Mutating a minibinder against an HPt domain protein

The target was an HPt domain-containing protein from Burkholderiales.

Target sequence: MTSASSMSSGNGQEQFDIAPLSWVMTELREALTSAGKLLSDAVAQDAESRATSLLQAKTYLHQAHGALQIVEIEGVAIVTETVEELIERIQAGKLEISQTAVAKMTEAFYAVLRYLEDLLSGNPQQPVRLFPEYRALLELKGAERIHPADLFFPSL

Starting binder: DEEEEERRIIRISLIRFLKRLMKRLKKRMRRYQRRFRDDDDDDDDDDDDDDDDEDFDEFDINNDDSLRESIPSIKKVLKRAKKYYNRALRQ

Predicted starting complex, target first:
Amino acid sequence: MTSASSMSSGNGQEQFDIAPLSWVMTELREALTSAGKLLSDAVAQDAESRATSLLQAKTYLHQAHGALQIVEIEGVAIVTETVEELIERIQAGKLEISQTAVAKMTEAFYAVLRYLEDLLSGNPQQPVRLFPEYRALLELKGAERIHPADLFFPSL
Amino acid sequence: DEEEEERRIIRISLIRFLKRLMKRLKKRMRRYQRRFRDDDDDDDDDDDDDDDDEDFDEFDINNDDSLRESIPSIKKVLKRAKKYYNRALRQ
């Protein structure tokens, strides 16, 4: 039986090949889970151990970002990049690490992983599904900027 | 200084990760190619990778057309991984 559903050409999403994601999904899961655990550990650590944990979390984020770039998935890389920016702000003393900040970062990782698993199950790409978690990260990042970025974001 | 050393550590970690990933993808591609009659295909022994028994066997469906269609996709991913790896080497 042929799948006679016609291709709707109007964007490039039907041309997106999902098989590459299946080939890197294990690495993505390990990297984001490890980064999340390192961030959670860092909250209660002294300054020396925290610096080590934050650096290690960044190495895992760079690995995840590399895998995402290789499979060309849209909308997900901005989330991991935003978490890395938050880590850099914590390292620079511009953002205090807290349970609330880490919870938002780890929830973003879990949302990314769930979204990627849904793609592997055949669901269409809908990066807007990550917007609530991305927004939570922007709120942490924009705590120094309380301005009309809200007007800039599309509604969910 | 400290920032430069941190960037170096991250870069090395990424390079290692990409090299490992490319090795796994090359192995998967060779297995697909071997299944579709590559007469000169066995010149590359597989460096006894210790994780040889995993999900790839589970992914191996009885549909040869499906597996054959995966080879161009793996080649694309390898090409992008190589490009990103080379970029990381230059950083």

All structures and binding effects here were predicted from computer models of the interface, and none was measured.

The first variant carried L25F and R80M. Compared with the starting design, our first incumbent, the predicted outcome was a wash, so neither mutation was kept. On the binder's first helix, F25 leaned on target V24 where leucine had touched W23. On the second helix, M80 still rested against target I70 but lost arginine's hydrogen bond to that residue's backbone and its salt bridge to E72. Binder K76 paired with E72 instead, which may have compensated.

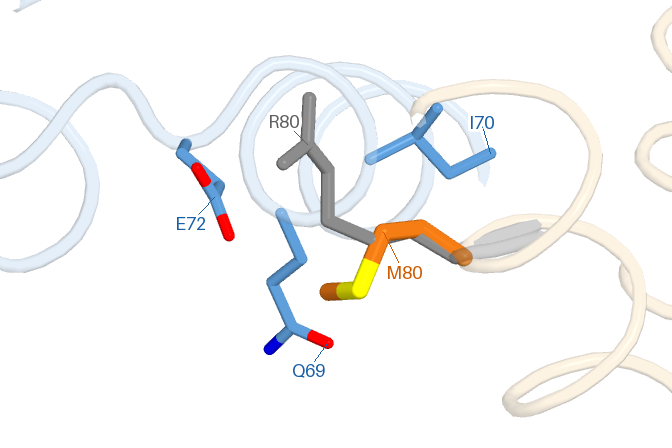
R80M near target Q69, I70 and E72, with the old side chain in gray, the new one in orange and target residues in blue. Each close-up shows one of several predicted models, with close polar atoms joined by dashes; some don't hold up in repeat predictions, and the text doesn't count them.

Introducing S13Y, F17I, L21R and S73A was predicted to lower binding sharply. The variant had no reliable pose, leaving only the old contacts as clues. Binder S13 had hydrogen-bonded to target Q63, F17 had lain across E27, Q63 and A67, L21 had touched V24, and S73 had hydrogen-bonded to D17. Tyrosine may have been too bulky for serine's place, or isoleucine a poor substitute for a flat ring.

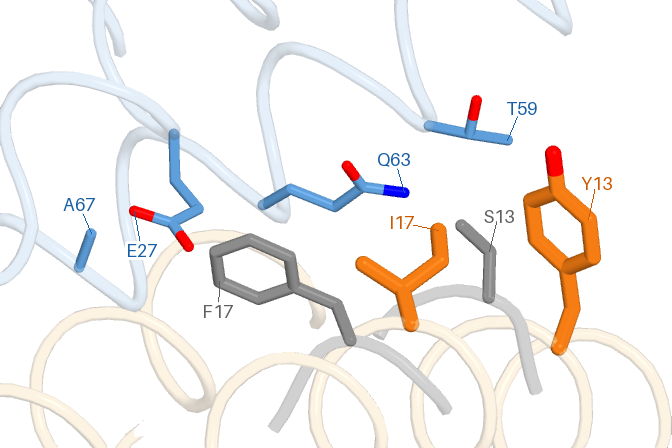
S13Y and F17I, laid onto the earlier design's pose, with target E27, T59, Q63 and A67.

Putting L14W, R28L, I74S and V77H into the binder greatly decreased its predicted affinity. Its placement on the target became uncertain. Binder R28, I74 and V77 had all leaned on target W23, with V77 also reaching P20 and I70, while L14 had only grazed H62 and Q63. Polar side chains at 74 and 77 plausibly suited that greasy patch poorly, though the other mutations could share the blame.

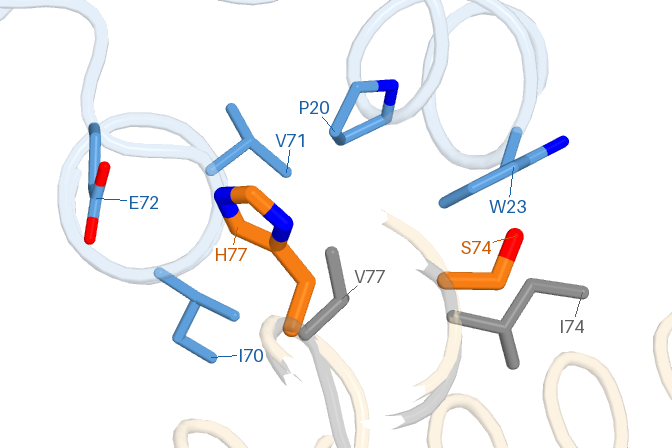
V77H and I74S with target P20, W23, I70, V71 and E72.

Given L14Q, F17I, D55E and R80A, the next variant was expected to fall far short of the incumbent. No convincing complex emerged. The binder again lost its F17 ring, and alanine at 80 could not replace arginine's reach to target I70 and E72. Those seemed likelier causes than the changes at binder L14, a marginal contact, or D55, a loop residue with no lasting hold on the target.

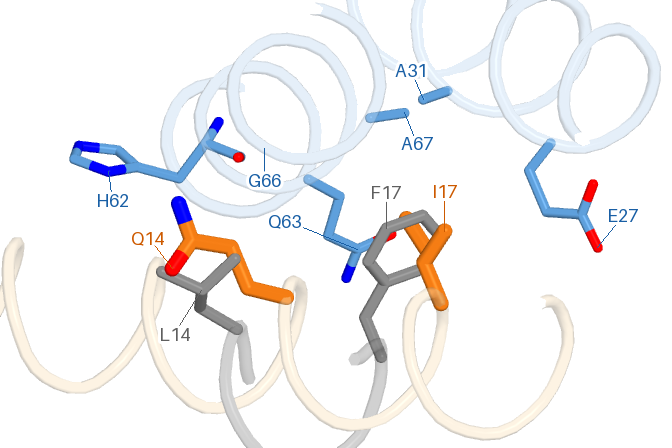
F17I and L14Q, laid onto the earlier design's pose, with target E27, A31, H62, Q63, G66 and A67.

The binder bearing F17L, L21R, R24M and Y84F badly underperformed the incumbent in the predictions. Its new contacts could not be trusted. Besides removing the ring at 17, it put a charge where binder L21 had met the hydrophobic target V24, and methionine could not keep the salt bridge from binder R24 to target E27. Y84F, beside target G66, removed only a hydroxyl.

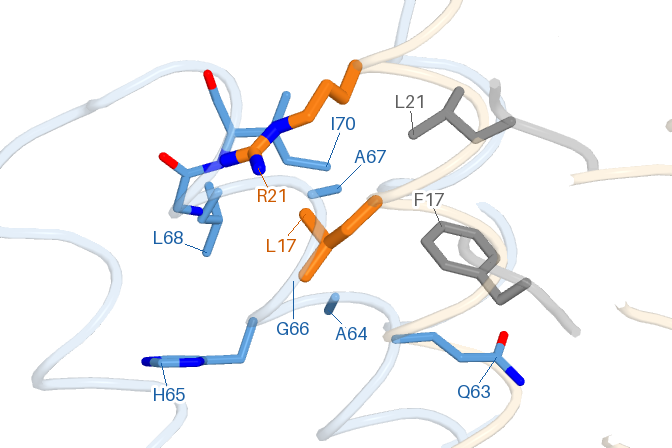
L21R and F17L, laid onto the earlier design's pose, with target residues Q63 through I70.

For I10F with R24H, the predicted outcome against the incumbent was a heavy loss. The model could not settle on a pose. Binder I10 had nestled against target L55, K58 and H62, where a phenyl ring may not have fitted. Histidine at 24, shorter than arginine and mostly uncharged, was also an unlikely partner for target E27.

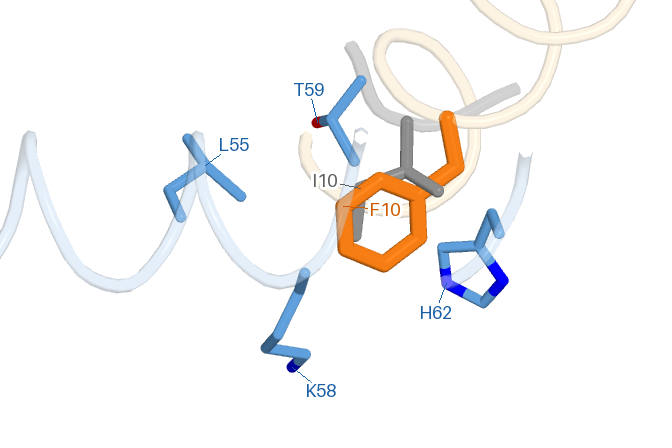
I10F with target L55, K58, T59 and H62.

Introducing E6F and L25T was predicted to weaken binding severely. Again there was no dependable pose. Near the start of the first helix, binder E6 had touched target L55, formed a salt bridge with K58 and hydrogen-bonded to Q91, and phenylalanine could make neither polar interaction. Threonine at 25 offered target W23 less hydrophobic surface than leucine and is less comfortable in a helix. Either mutation could have been responsible.

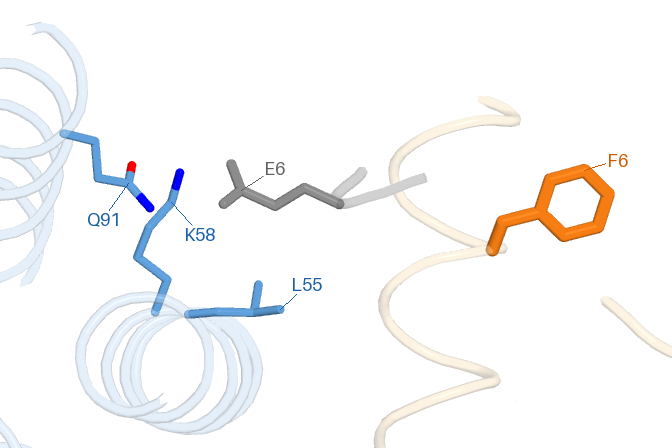
E6F, laid onto the earlier design's pose, with target L55, K58 and Q91.

Adding F17Y and R80K to the binder caused a large drop in its predicted affinity. Both look conservative, yet the binding mode became uncertain. Since methionine had been tolerated at 80 alongside L25F, suspicion fell more on the tyrosine, whose hydroxyl may have found no room among target E27, Q63 and A67. Without a variant separating the two, that remained an inference.

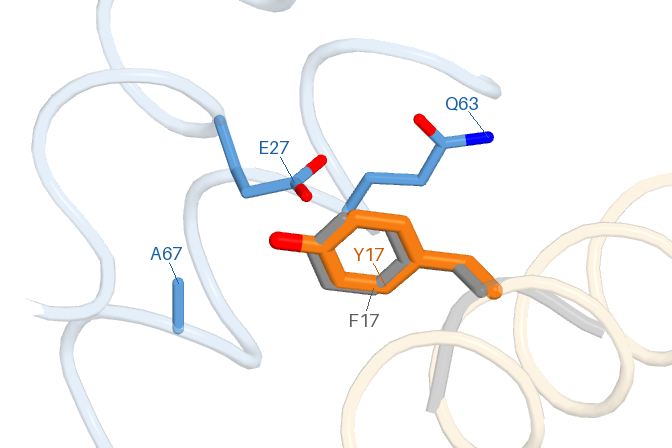
F17Y with target E27, Q63 and A67.

Given R24K and S70N, the variant was expected to surpass the incumbent. Binder K24 kept the salt bridge to target E27 and added a hydrogen bond to the backbone of W23. On the second helix, N70 settled against W23, which the smaller serine had only brushed. Both mutations thus drew the binder closer around the same tryptophan, and the credit could not be divided. This variant became the incumbent.

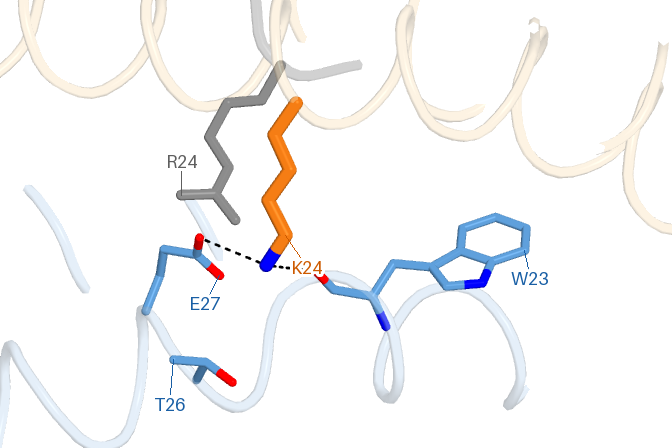
R24K with target W23, T26 and E27.

The binder bearing F17H and E69D was predicted to underperform the new incumbent, and was set aside. Binder H17 still met target E27 and Q63 but no longer reached A67, and binder K24 lost its hydrogen bond to the W23 backbone. Position 69 stayed clear of the target with either acid, so the likelier cause was the smaller, more polar ring at 17.

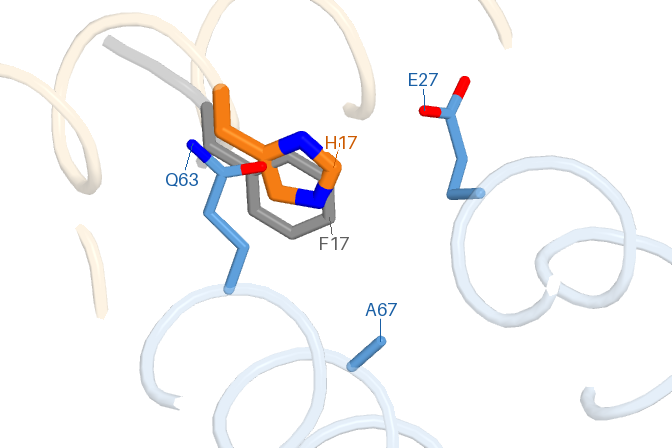
F17H with target E27, Q63 and A67.

With R28V and L67V, the computed outcome was a draw, and the incumbent stayed. Valine at 28 only skimmed target W23, where the long arginine had rested against it, and binder position 67 had no stable contact before or after. The arginine's contribution was apparently small.

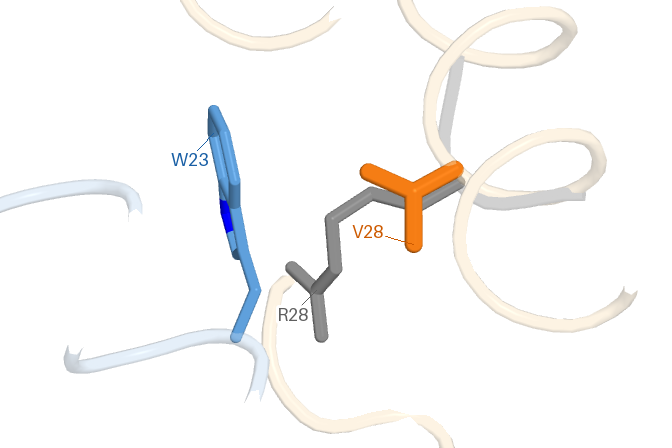
R28V with target W23.

Introducing S66M, L67R, E69A and N70K was predicted to leave binding intact, and none was carried forward. Binder positions 66, 67 and 69 remained off the interface despite their new chemistry. K70 lay against target W23 as asparagine had, suggesting that reaching the ring mattered more there than having an amide.

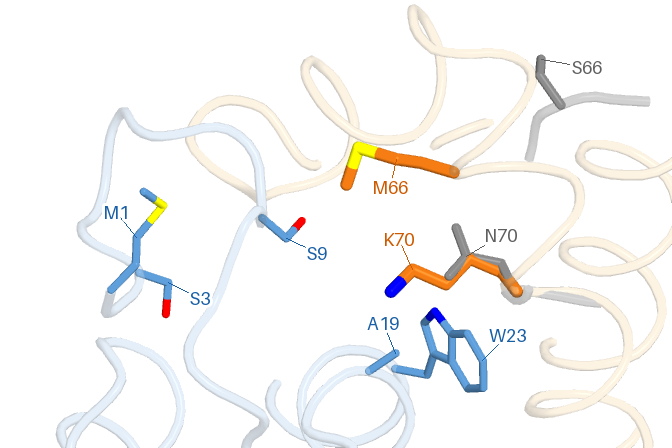
N70K and S66M with target M1, S3, S9, A19 and W23.

Bringing L14Y, S66E, S73L and Y84H into the binder increased its predicted affinity. Binder Y14 lay across target H62, Q63 and G66, a surface that leucine had hardly reached. L73 gave up serine's hydrogen bond to target D17 but fitted against D17, P20 and W23, adding nonpolar cover beside the proline and tryptophan. H84 met target Q69 and I70, whereas tyrosine had touched G66. Binder E66 made no persistent contact, and V77 slipped off target I70. Fuller packing probably explained the gain, though no mutation was tested alone. All four were kept in the new incumbent.

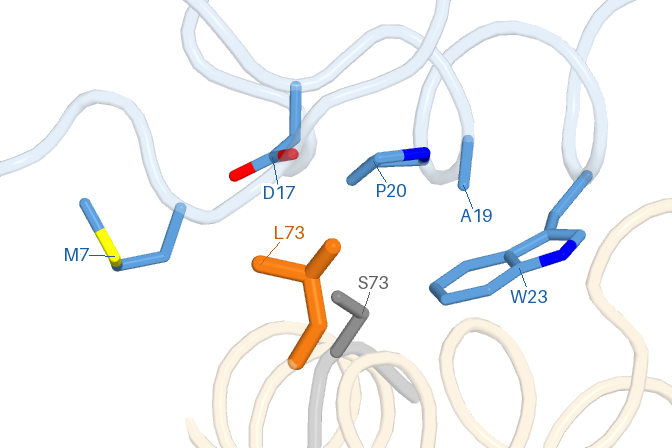
S73L with target M7, D17, A19, P20 and W23.

Given L21K, K24R, R28N and R80D, the variant was expected to fall well below the incumbent. It had no credible pose. Aspartate at 80 put a negative charge where arginine had paired with target E72, inviting repulsion, and lysine at 21 placed a charge by the hydrophobic target V24. The other two mutations undid the earlier switch to lysine at 24 and shortened a side chain beside target W23.

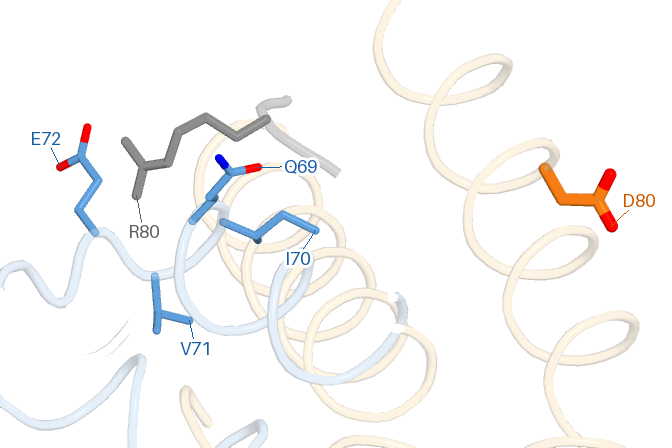
R80D, laid onto the earlier design's pose, with target Q69, I70, V71 and E72.

The binder bearing E2L and D57I performed like the incumbent in the predictions, and did not replace it. Binder position 2 stayed away from the target, and I57, in the loop, only grazed target L120. Hydrophobic side chains with so little to touch seemed to add nothing.

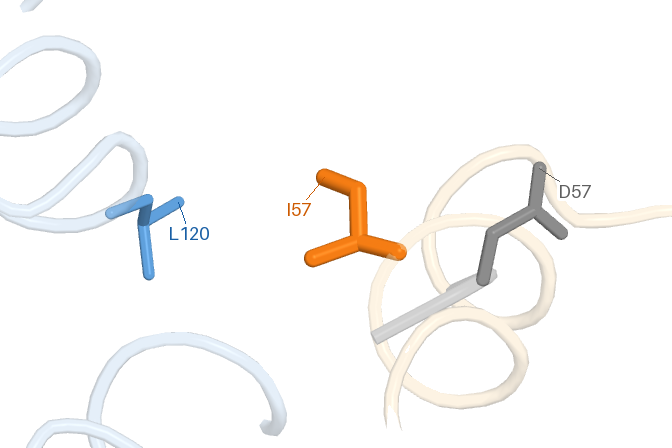
D57I near target L120, with the old binder laid onto the new pose.

The best design overall combined R24K and S70N with L14Y, S66E, S73L and Y84H. It was predicted to bind far better than the starting design, with a confidently modelled interface.

Final binder: DEEEEERRIIRISYIRFLKRLMKKLKKRMRRYQRRFRDDDDDDDDDDDDDDDDEDFDEFDINNDDELRENIPLIKKVLKRAKKHYNRALRQ

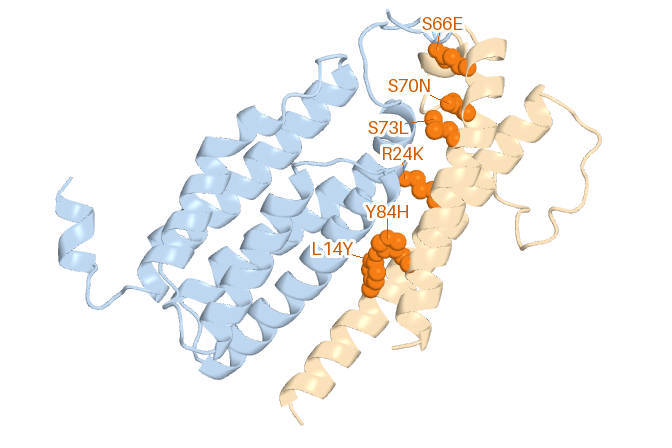
The final complex, with the target in pale blue, the binder in pale orange and side chains that differ from the start as orange spheres.

For this target, the predictions favor a binder that surrounds W23 from both helices. In the final design, binder L25, R28, Y32, N70, L73, I74 and V77 all touched it, with L73 and V77 also covering target P20. Hydrophobic side chains appear to suit 25, 73, 74 and 77, while 28 and 70 are more forgiving.

Along the first helix, the predictions favor phenylalanine at 17 against target Q63 and A67, since every variant that replaced it lost ground, though always alongside other mutations. They also favor tyrosine at 14 by target H62, a small serine at 13, and aliphatic side chains at 9, 10 and 21. Around that core, the preferred binder residues are E6 for target K58 and Q91, K24 for target E27, and R80 and H84 near target I70, with arginine or a neighboring lysine meeting E72.

The predictions argue against extra bulk at 10 or 13, a charge at 21, polar side chains at 74 or 77, and an acid facing target E72, although each warning comes from combined mutations. Changes at binder positions 2, 57 and 67, which sit largely off the interface, offered no predicted benefit.